The target was a host attachment protein from Gammaproteobacteria.

Target sequence: MRTHAGVWIDHRSAIVVILADGKSSTATIASQTEKPSRTSGGSHQREPWAHQSVVAEDHRDREYRHALTRFYEAVGKAIARADDLYLVGSGEARKELLHYLEEHDRFTGRVRESKPAQEMTEAEMVAETRRFYHLPMQEAS

Starting nanobody, numbered sequentially along the chain: EVQLVESGGGLVQTGDSLRLSCAASGSDISNRPMAWFRQAPGKQRELVARVGFLGKTTYADFAKVRFTISRDTAKQTVYLQMSSLRPEDTAVYYCAVIIPGDIYWGQGTQVTVSS

The predicted pose of the binder on its target:
């Protein structure tokens, strides 16, 4: 067992912790998305070009989904060589990541755990990852 | 280290069913990609069936209808249920754990289907 991964994730970002050979590294990956907002009150429906406004909203929804896919791909690349995964964060992002990883064969290690967690700092996620894998806190060189 | 021990092979007749088992030890297989491969004499080892870490199953075309892969996490065992066996199914069947950059193989179990 050489490489352990811990990931905290939501739809906005992921904190990836890699523990290998007594050393740790971290990276934060941003999704670079904002969930599409929908205007209430029918402003798109009251204008002669409401058809074009509906098309623009559909385009933004597709762009959001594509950005999330690229985000999950980036997380998958960061953990691709890990033997284990400890996954925490928002329920929807965790499930979507795991489905993406399986569908695209991006992860062949063992998913040790997937559970909800609130937002963490990188330092907190490093400590949590070491706790989960029962590894003492040792300094990265 | 995971260790894999296949069992359940043997000599059967065309049309018979057979269930192969793969007992895993040394590591928990509950959330690992696992597979069955086979190798006939003089041929390359080929995928039969795979189960992903979430439980998604994938089959080679020859296996889609007649074979079923499953996993029992309580017993740490992966199964291959084979039905309507044919002489061309004769091979050594291998259980495998798929890991980053490699595959761990069991020793294999012989399946022989007579006409």
């Amino acid at each position: 067992m050489r490489t352990h991964a811990g990931v905290w994730i939501d739809h906005r970002s992921a904190i990836v912790v890699i523990l290998a050979d007594g050393k740790s590294s971290t990276a934060t990956i941003a999704s670079q998305t904002e969930k599409p907002s929908r205007t209430s009150g029918g402003s798109h429906q009251r204008e002669p070009w409401a058809h074009q406004s509906v098309v623009a909203e559909d385009h933004r929804d597709r762009e959001y989904r594509h950005a999330l896919t690229r985000f999950y791909e980036a997380v998958g690349k960061a953990i691709a060589r890990a033997d284990d995964l400890y996954l925490v964060g928002s329920g929807e992002a965790r499930k979507e990541l795991l489905h993406y990883l399986e569908e695209h064969d991006r992860f062949t290690g063992r998913v040790r755990e997937s559970k909800p967690a609130q937002e963490m700092t990188e330092a907190e996620m490093v400590a949590e990852t070491r706790r989960f894998y029962h590894l003492p806190m040792q300094e990265a060189s | 280290e995971v260790q894999l021990v296949e069992s359940g092979g043997g000599l059967v007749q065309t049309g018979d069913s057979l269930r192969l088992s793969c007992a895993a030890s040394g590591s928990d297989i509950s959330n690992r990609p696992m597979a069955w491969f086979r190798q006939a004499p003089g041929k390359q080892r080929e995928l039969v069936a795979r189960v992903g870490f979430l439980g998604k199953t994938t089959y080679a075309d020859f296996a889609k209808v007649r074979f079923t892969i499953s996993r029992d996490t309580a017993k740490q065992t992966v199964y291959l249920q084979m039905s309507s066996l044919r002489p061309e199914d004769t091979a050594v069947y291998y259980c495998a754990v798929i890991i980053p950059g490699d595959i761990y193989w069991g020793q294999g179990t012989q399946v022989t289907v007579s006409s």

Every structure and effect described here was computed, and none rests on a binding measurement.

The first mutant carried G55->Y in the nanobody's CDR2 and was a poorer predicted binder than the starting design. The backbone of G55 had formed a hydrogen bond with E102, on a helix of the target. With tyrosine there, the nanobody could not be placed reliably. A bulky ring may have been hard to accommodate in this stretch of loop, and the starting design remained the parent sequence.

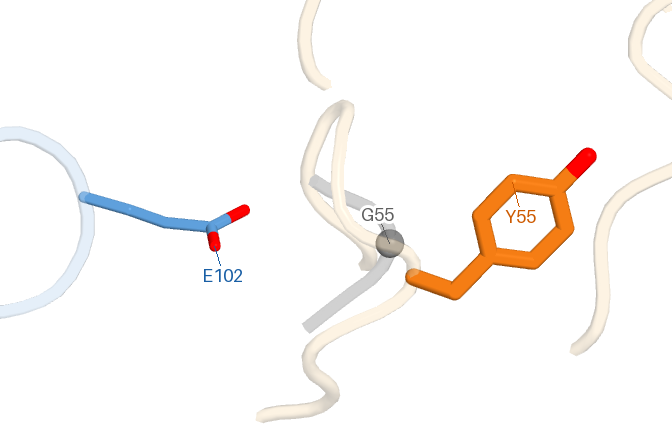
G55->Y is shown beside target E102, with the old side chain in gray, the new one in orange and target residues in blue. Here and below, any dashes link polar atoms that lie close in one sampled model; some don't hold up in repeat predictions, and the text doesn't count them.

Pairing S27->R in CDR1 with L54->M in CDR2 was predicted to diminish binding. S27 had made no lasting contact, whereas L54 had rested against target L98, H99 and E102 and hydrogen-bonded to E102 through its backbone. Methionine is also hydrophobic, but longer and more flexible than leucine. The mutant had no dependable modelled position, and the two mutations' effects could not be separated.

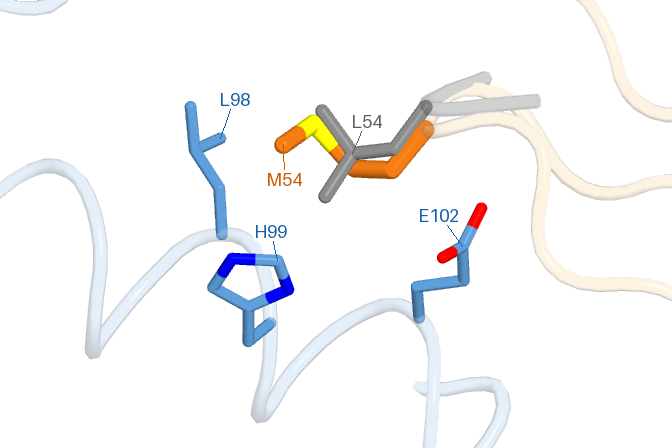
L54->M is shown with target L98, H99 and E102.

With R50->W and F53->H, both in CDR2, the modelled interface deteriorated. R50 had formed a salt bridge with target D105, and the F53 ring had nestled among target L98, L101, E102, F107 and V111. Tryptophan cannot supply the positive charge, and histidine is smaller and more polar than phenylalanine. Either change could explain why no convincing complex emerged.

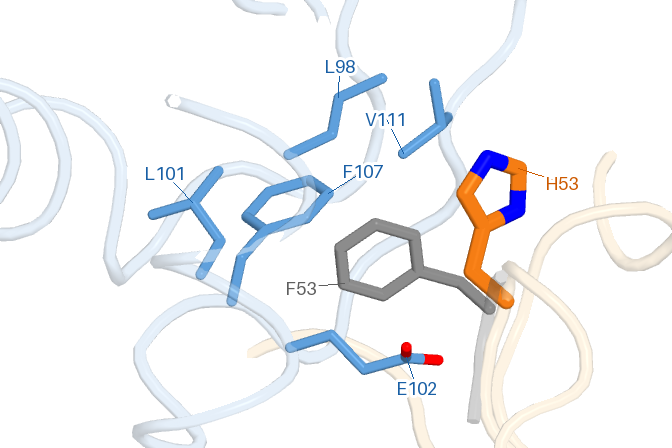
F53->H is overlaid on the parent's pose, among target L98, L101, E102, F107 and V111.

The CDR2 mutations G52->H and L54->V were together expected to reduce affinity. G52 had only grazed target E102, so histidine added bulk close to the helix, while valine shortened the side chain that had reached target L98 and H99. Crowding or lost hydrophobic contact was plausible, but the mutant's placement was too uncertain to tell.

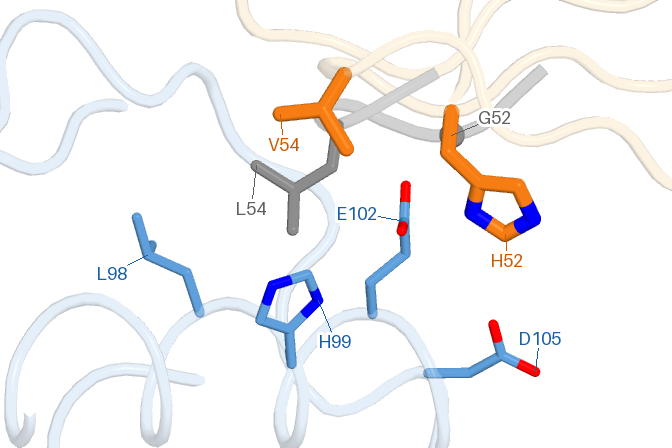
G52->H and L54->V are overlaid on the parent's pose, near target L98, H99, E102 and D105.

On its own, N31->F in CDR1 was predicted to impair binding. The asparagine had hydrogen-bonded to the backbone of V111, in a target loop, and a phenylalanine side chain cannot make that bond. No reliable pose was found, and the outcome suggested that this spot next to target R110 suited a polar group better than a large hydrophobic one.

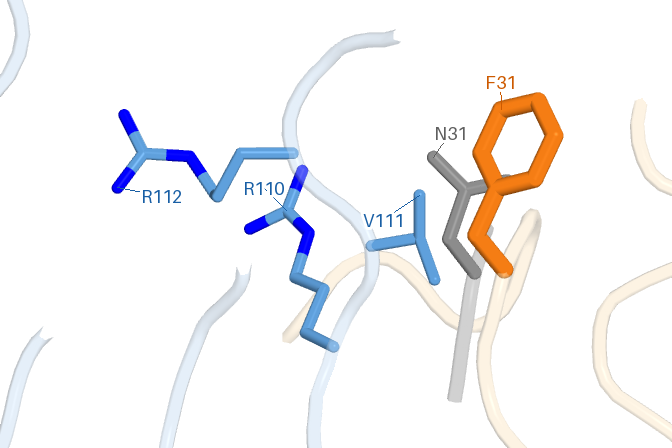
N31->F is shown with target R110, V111 and R112.

Combining N31->F with P100->A in CDR3 also gave a poorer predicted binder than the parent sequence. P100 had lain against target R81, T108 and G109, and alanine offers less surface and less backbone rigidity. The binding mode was again unresolved. Since N31->F had been unfavorable alone, this mutant said little about the proline.

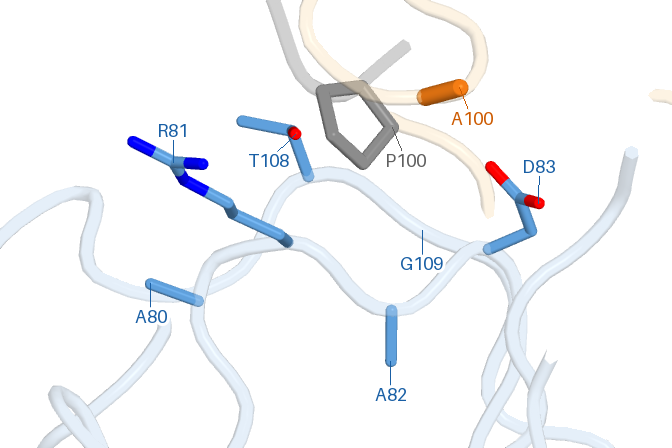
P100->A is shown near target R81, T108 and G109.

The next mutant joined N31->D in CDR1 to I98->L in CDR3, and the pair was predicted to boost binding. Position 31 exchanged its hydrogen bond to the target V111 backbone for close contact and a salt bridge with target R110. An acid made chemical sense there, since the nanobody's own R32 had put another positive charge near R110. The new leucine leaned on target T108 as the isoleucine had, and neighboring I99 gained a backbone hydrogen bond to T108. Either mutation could have contributed, and both entered the parent sequence.

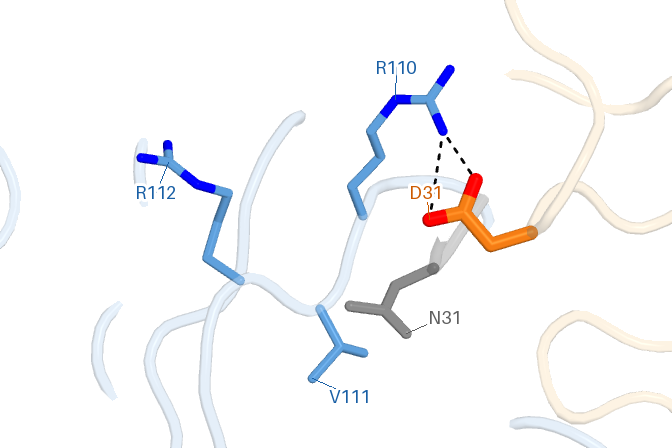
N31->D is shown with target R110, V111 and R112.

The modelled interface improved with T58->S in CDR2 and I99->V in CDR3. Each mutation removed a methyl group. Position 58 had no persistent target contact before or after, and V99 kept the backbone hydrogen bond to target T108 that I99 had made. The contacts therefore did not explain the gain, but both mutations were carried forward.

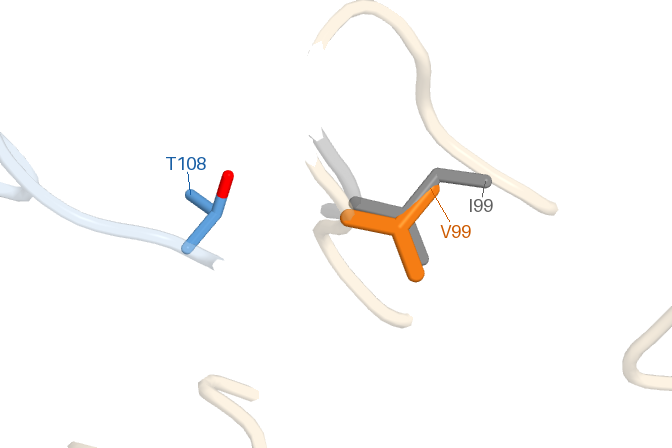
I99->V is shown beside target T108.

K56->H in CDR2, together with V99->R in CDR3, was expected to reduce affinity. Histidine kept the backbone hydrogen bond to target E102 and added side-chain contact with it, but the lysine's salt bridge to target E103 disappeared. R99 preserved the backbone bond to target T108. Meanwhile CDR1 loosened: D28 lost a backbone hydrogen bond to target R110, D31 no longer pressed against R110, and R32 lost a hydrogen bond to the T108 backbone. Although R50 gained contact with target D105, these losses probably outweighed it, and the parent sequence was retained.

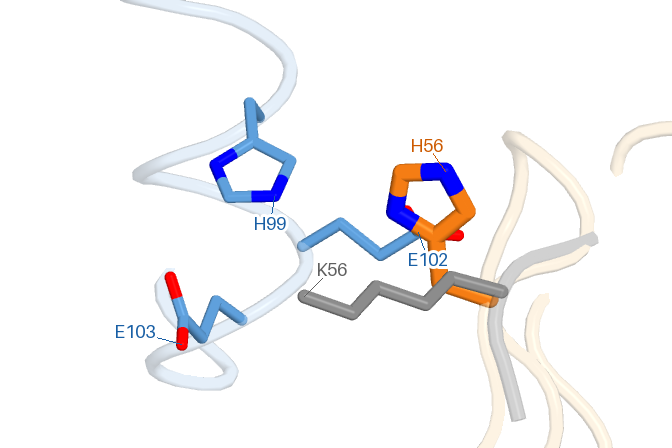
K56->H is shown with target H99, E102 and E103.

The single CDR1 mutation P33->T was expected to enhance affinity. Proline had sat against target T108, whereas threonine merely brushed target D105, and nanobody F53 also lost its contact with target L98. These changes did not account for the improvement. Releasing the proline's constraint on the backbone might have let CDR1 settle more comfortably, though that was only an inference. T33 became part of the parent sequence.

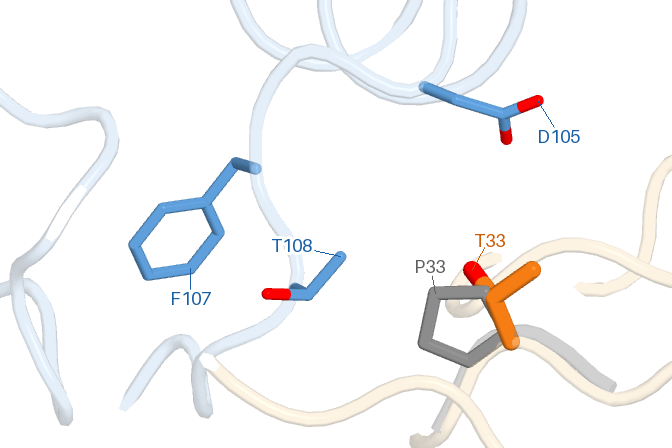
P33->T is shown near target D105, F107 and T108.

T33->V in CDR1 and G55->Q in CDR2 left predicted binding essentially unchanged. Valine, similar to threonine in shape, made only glancing contact with target D105, F107 and T108. Glutamine retained the backbone hydrogen bond to target E102, and P100 picked up contact with target R81. Position 55 thus did not seem to require glycine, and a flexible side chain might fit where tyrosine had not. With no gain, neither mutation was kept.

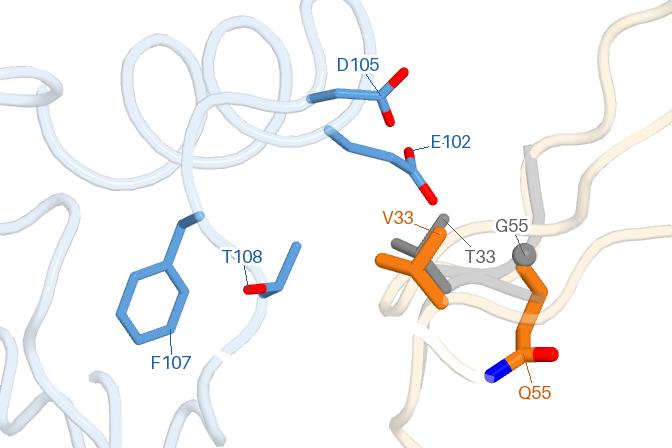
T33->V and G55->Q are shown with target E102, D105, F107 and T108.

F53->R in CDR2 was predicted to impair binding severely. In the parent sequence, the phenylalanine had lain against target L101, E102 and V111, between the helix and the following loop, with its backbone hydrogen-bonded to E102. The arginine mutant yielded no trustworthy pose. Despite the nearby glutamate, this site was largely hydrophobic, and putting a charge into it was probably costly.

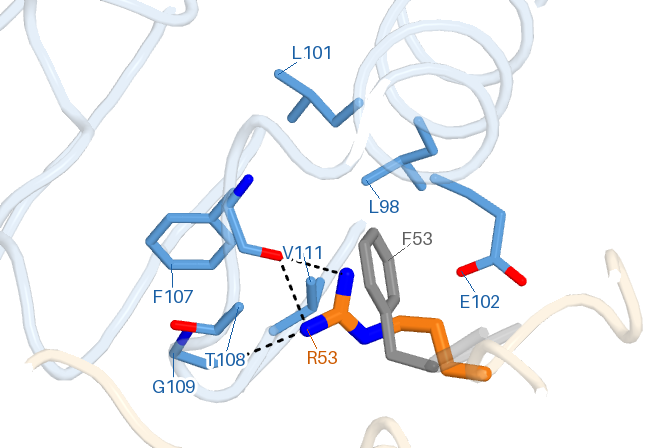
F53->R is shown among target L98, L101, E102, F107 and V111.

A mutant bearing D28->P in CDR1 and L98->I in CDR3 was a poorer predicted binder. Position 28 lost its backbone hydrogen bond to target R110 and kept only a faint contact, consistent with proline's lack of a backbone NH and its restricted geometry. The restored isoleucine still met target T108. Elsewhere, hydrogen bonds were lost from S27 to target R110, from R32 to the target T108 backbone and from R50 to the target E102 backbone. Added packing by F53, K56 and P100 apparently did not compensate.

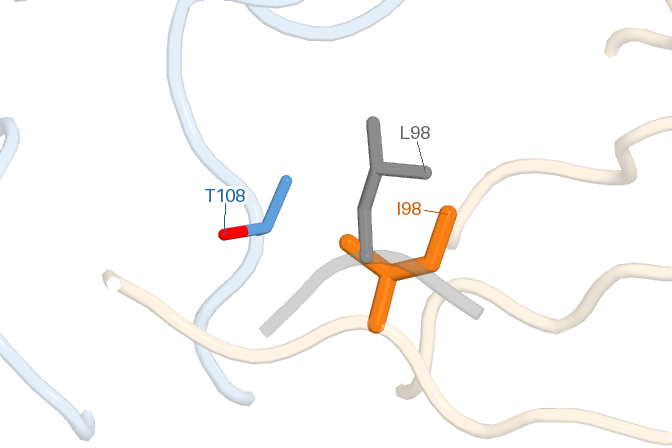
The nanobody mutation L98->I is shown beside target T108.

The modelled interface deteriorated sharply with K56->I alone, in CDR2. Lysine had provided a salt bridge to target E103 as well as a backbone hydrogen bond to E102. The mutant adopted a different pose, with I56 against target K35 and P36. Together with the histidine mutant, which had also lost the salt bridge, this suggested that a positive charge at position 56 helped hold CDR2 on the acidic helix.

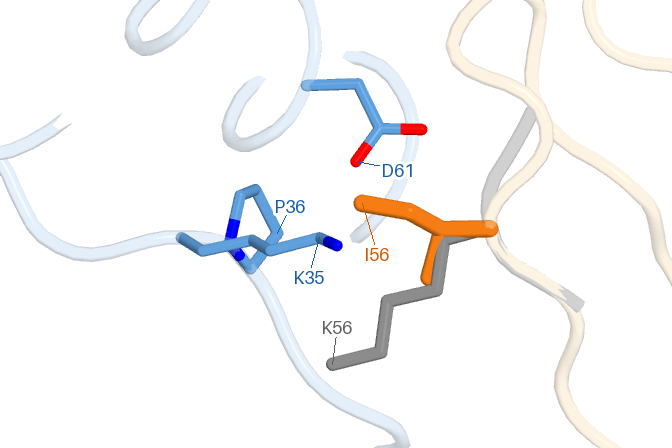
K56->I is shown near target K35, P36 and D61, with the parent nanobody overlaid on the mutant's pose.

The adjacent CDR2 mutations L54->Y and G55->N were expected to reduce affinity greatly. Both original residues had hydrogen-bonded to target E102 through their backbones, and the leucine had also covered target L98 and H99. The mutant could not be positioned with confidence. Because glutamine had been tolerated at position 55, the bulky tyrosine was a reasonable suspect, although neither mutation was tested alone.

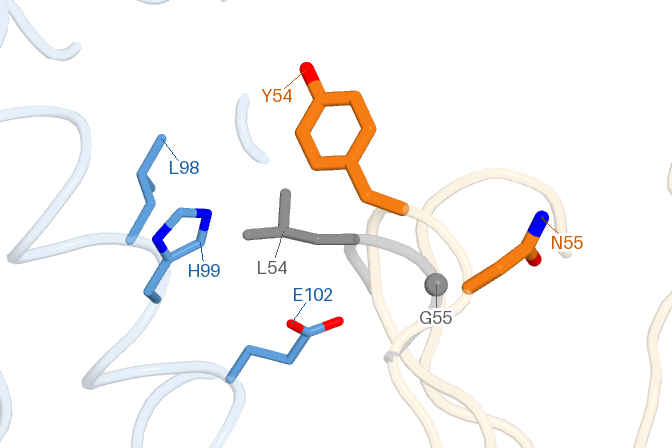
L54->Y and G55->N are overlaid on the parent's pose, beside target L98, H99 and E102.

D31->L in CDR1 with F53->Y in CDR2 made a far poorer predicted binder. Leucine still touched target R110 but could not form the salt bridge, and S27 and D28 lost their hydrogen bonds to R110 as well. Tyrosine stayed against target E102 and V111 and gained a hydrogen bond to the E102 backbone, but no longer contacted target L101. The mutant had removed a charge from a polar site and added a hydroxyl to a hydrophobic one, and either could have been costly.

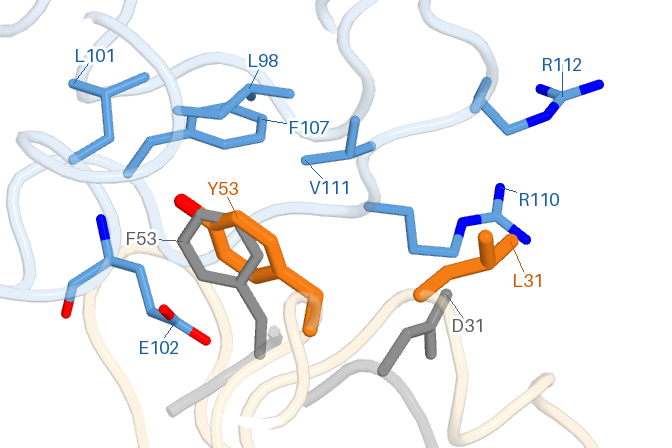
D31->L and F53->Y are shown with target L101, E102, R110 and V111.

L54->S in CDR2 and V99->I in CDR3 were jointly predicted to diminish binding. Serine kept the backbone bond to target E102 and added a side-chain hydrogen bond, but gave up the leucine's packing against target L98, H99 and E102. K56 also lost its salt bridge with target E103. I99 retained the backbone bond to target T108, while F53 and P100 gained contact with target L98 and R81, respectively. The extra hydrogen bond seemed a poor trade for the losses along the helix, though undoing the earlier I99->V could also have mattered.

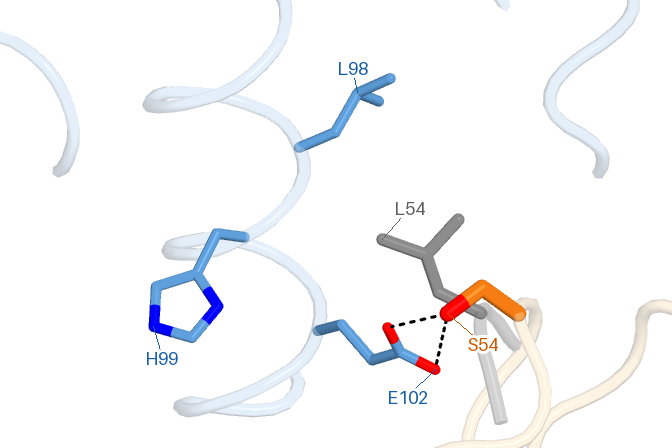
L54->S is shown with target L98, H99 and E102.

Introducing S27->R and D31->S into CDR1 was predicted to impair binding. S27 had by then been hydrogen-bonding to target R110, whereas arginine made no stable contact. S31 only skimmed target G109 and R110, without the aspartate's salt bridge. D28 formed a salt bridge with R110 instead, and P100 touched target R81, but that was not enough. Both mutations made CDR1 more positive, which probably suited the target's arginine poorly.

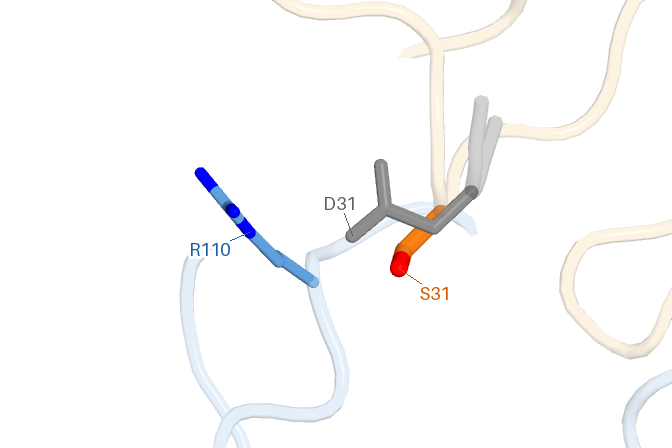
D31->S is shown beside target R110.

The best design overall was therefore the parent sequence carrying N31->D, P33->T, T58->S, I98->L and I99->V. It was a far better predicted binder than the starting nanobody, and its interface was modelled with confidence.

Final sequence: EVQLVESGGGLVQTGDSLRLSCAASGSDISDRTMAWFRQAPGKQRELVARVGFLGKTSYADFAKVRFTISRDTAKQTVYLQMSSLRPEDTAVYYCAVLVPGDIYWGQGTQVTVSS

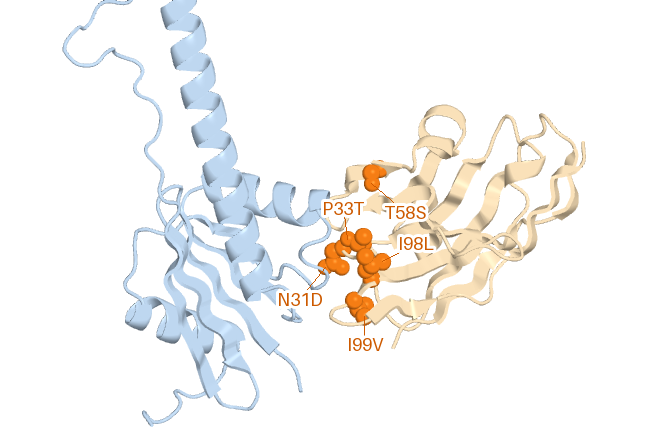
The whole final complex is shown with the target in pale blue, the nanobody in pale orange and the side chains that differ from the start as orange spheres.

Taken together, the predictions favored a binder that matched an acidic helix, a hydrophobic patch and a loop bearing an arginine. On the helix, target E102 was the hub for backbone hydrogen bonds from nanobody residues 53 to 56. Positive side chains complemented the nearby acids, with K56 at target E103 and R50 at target D105. Phenylalanine was preferred at position 53, against target L101 and V111, and leucine at position 54, against target L98 and H99. The evidence was firmest for F53 and K56, where single mutations carried large predicted penalties; R50 and L54 were only ever changed alongside other residues.

On the target loop, the predictions favored an acidic, polar CDR1 around R110, with aspartate at position 31 supported by hydrogen bonds from S27 and the D28 backbone. In CDR3, the modest hydrophobic residues L98, V99 and P100 fitted along target T108 and G109, with V99 bonding through its backbone. Threonine was preferred to proline at position 33, and valine appeared acceptable there.

The predictions argued against a charge at position 53, loss of the positive charge at 56, a hydrophobic residue at 31 and a bulky ring at 55. Less certainly, they also disfavored proline at 28 and added positive charge near target R110. New hydrogen bonds to target E102 did not rescue mutants that had given up a salt bridge or hydrophobic packing.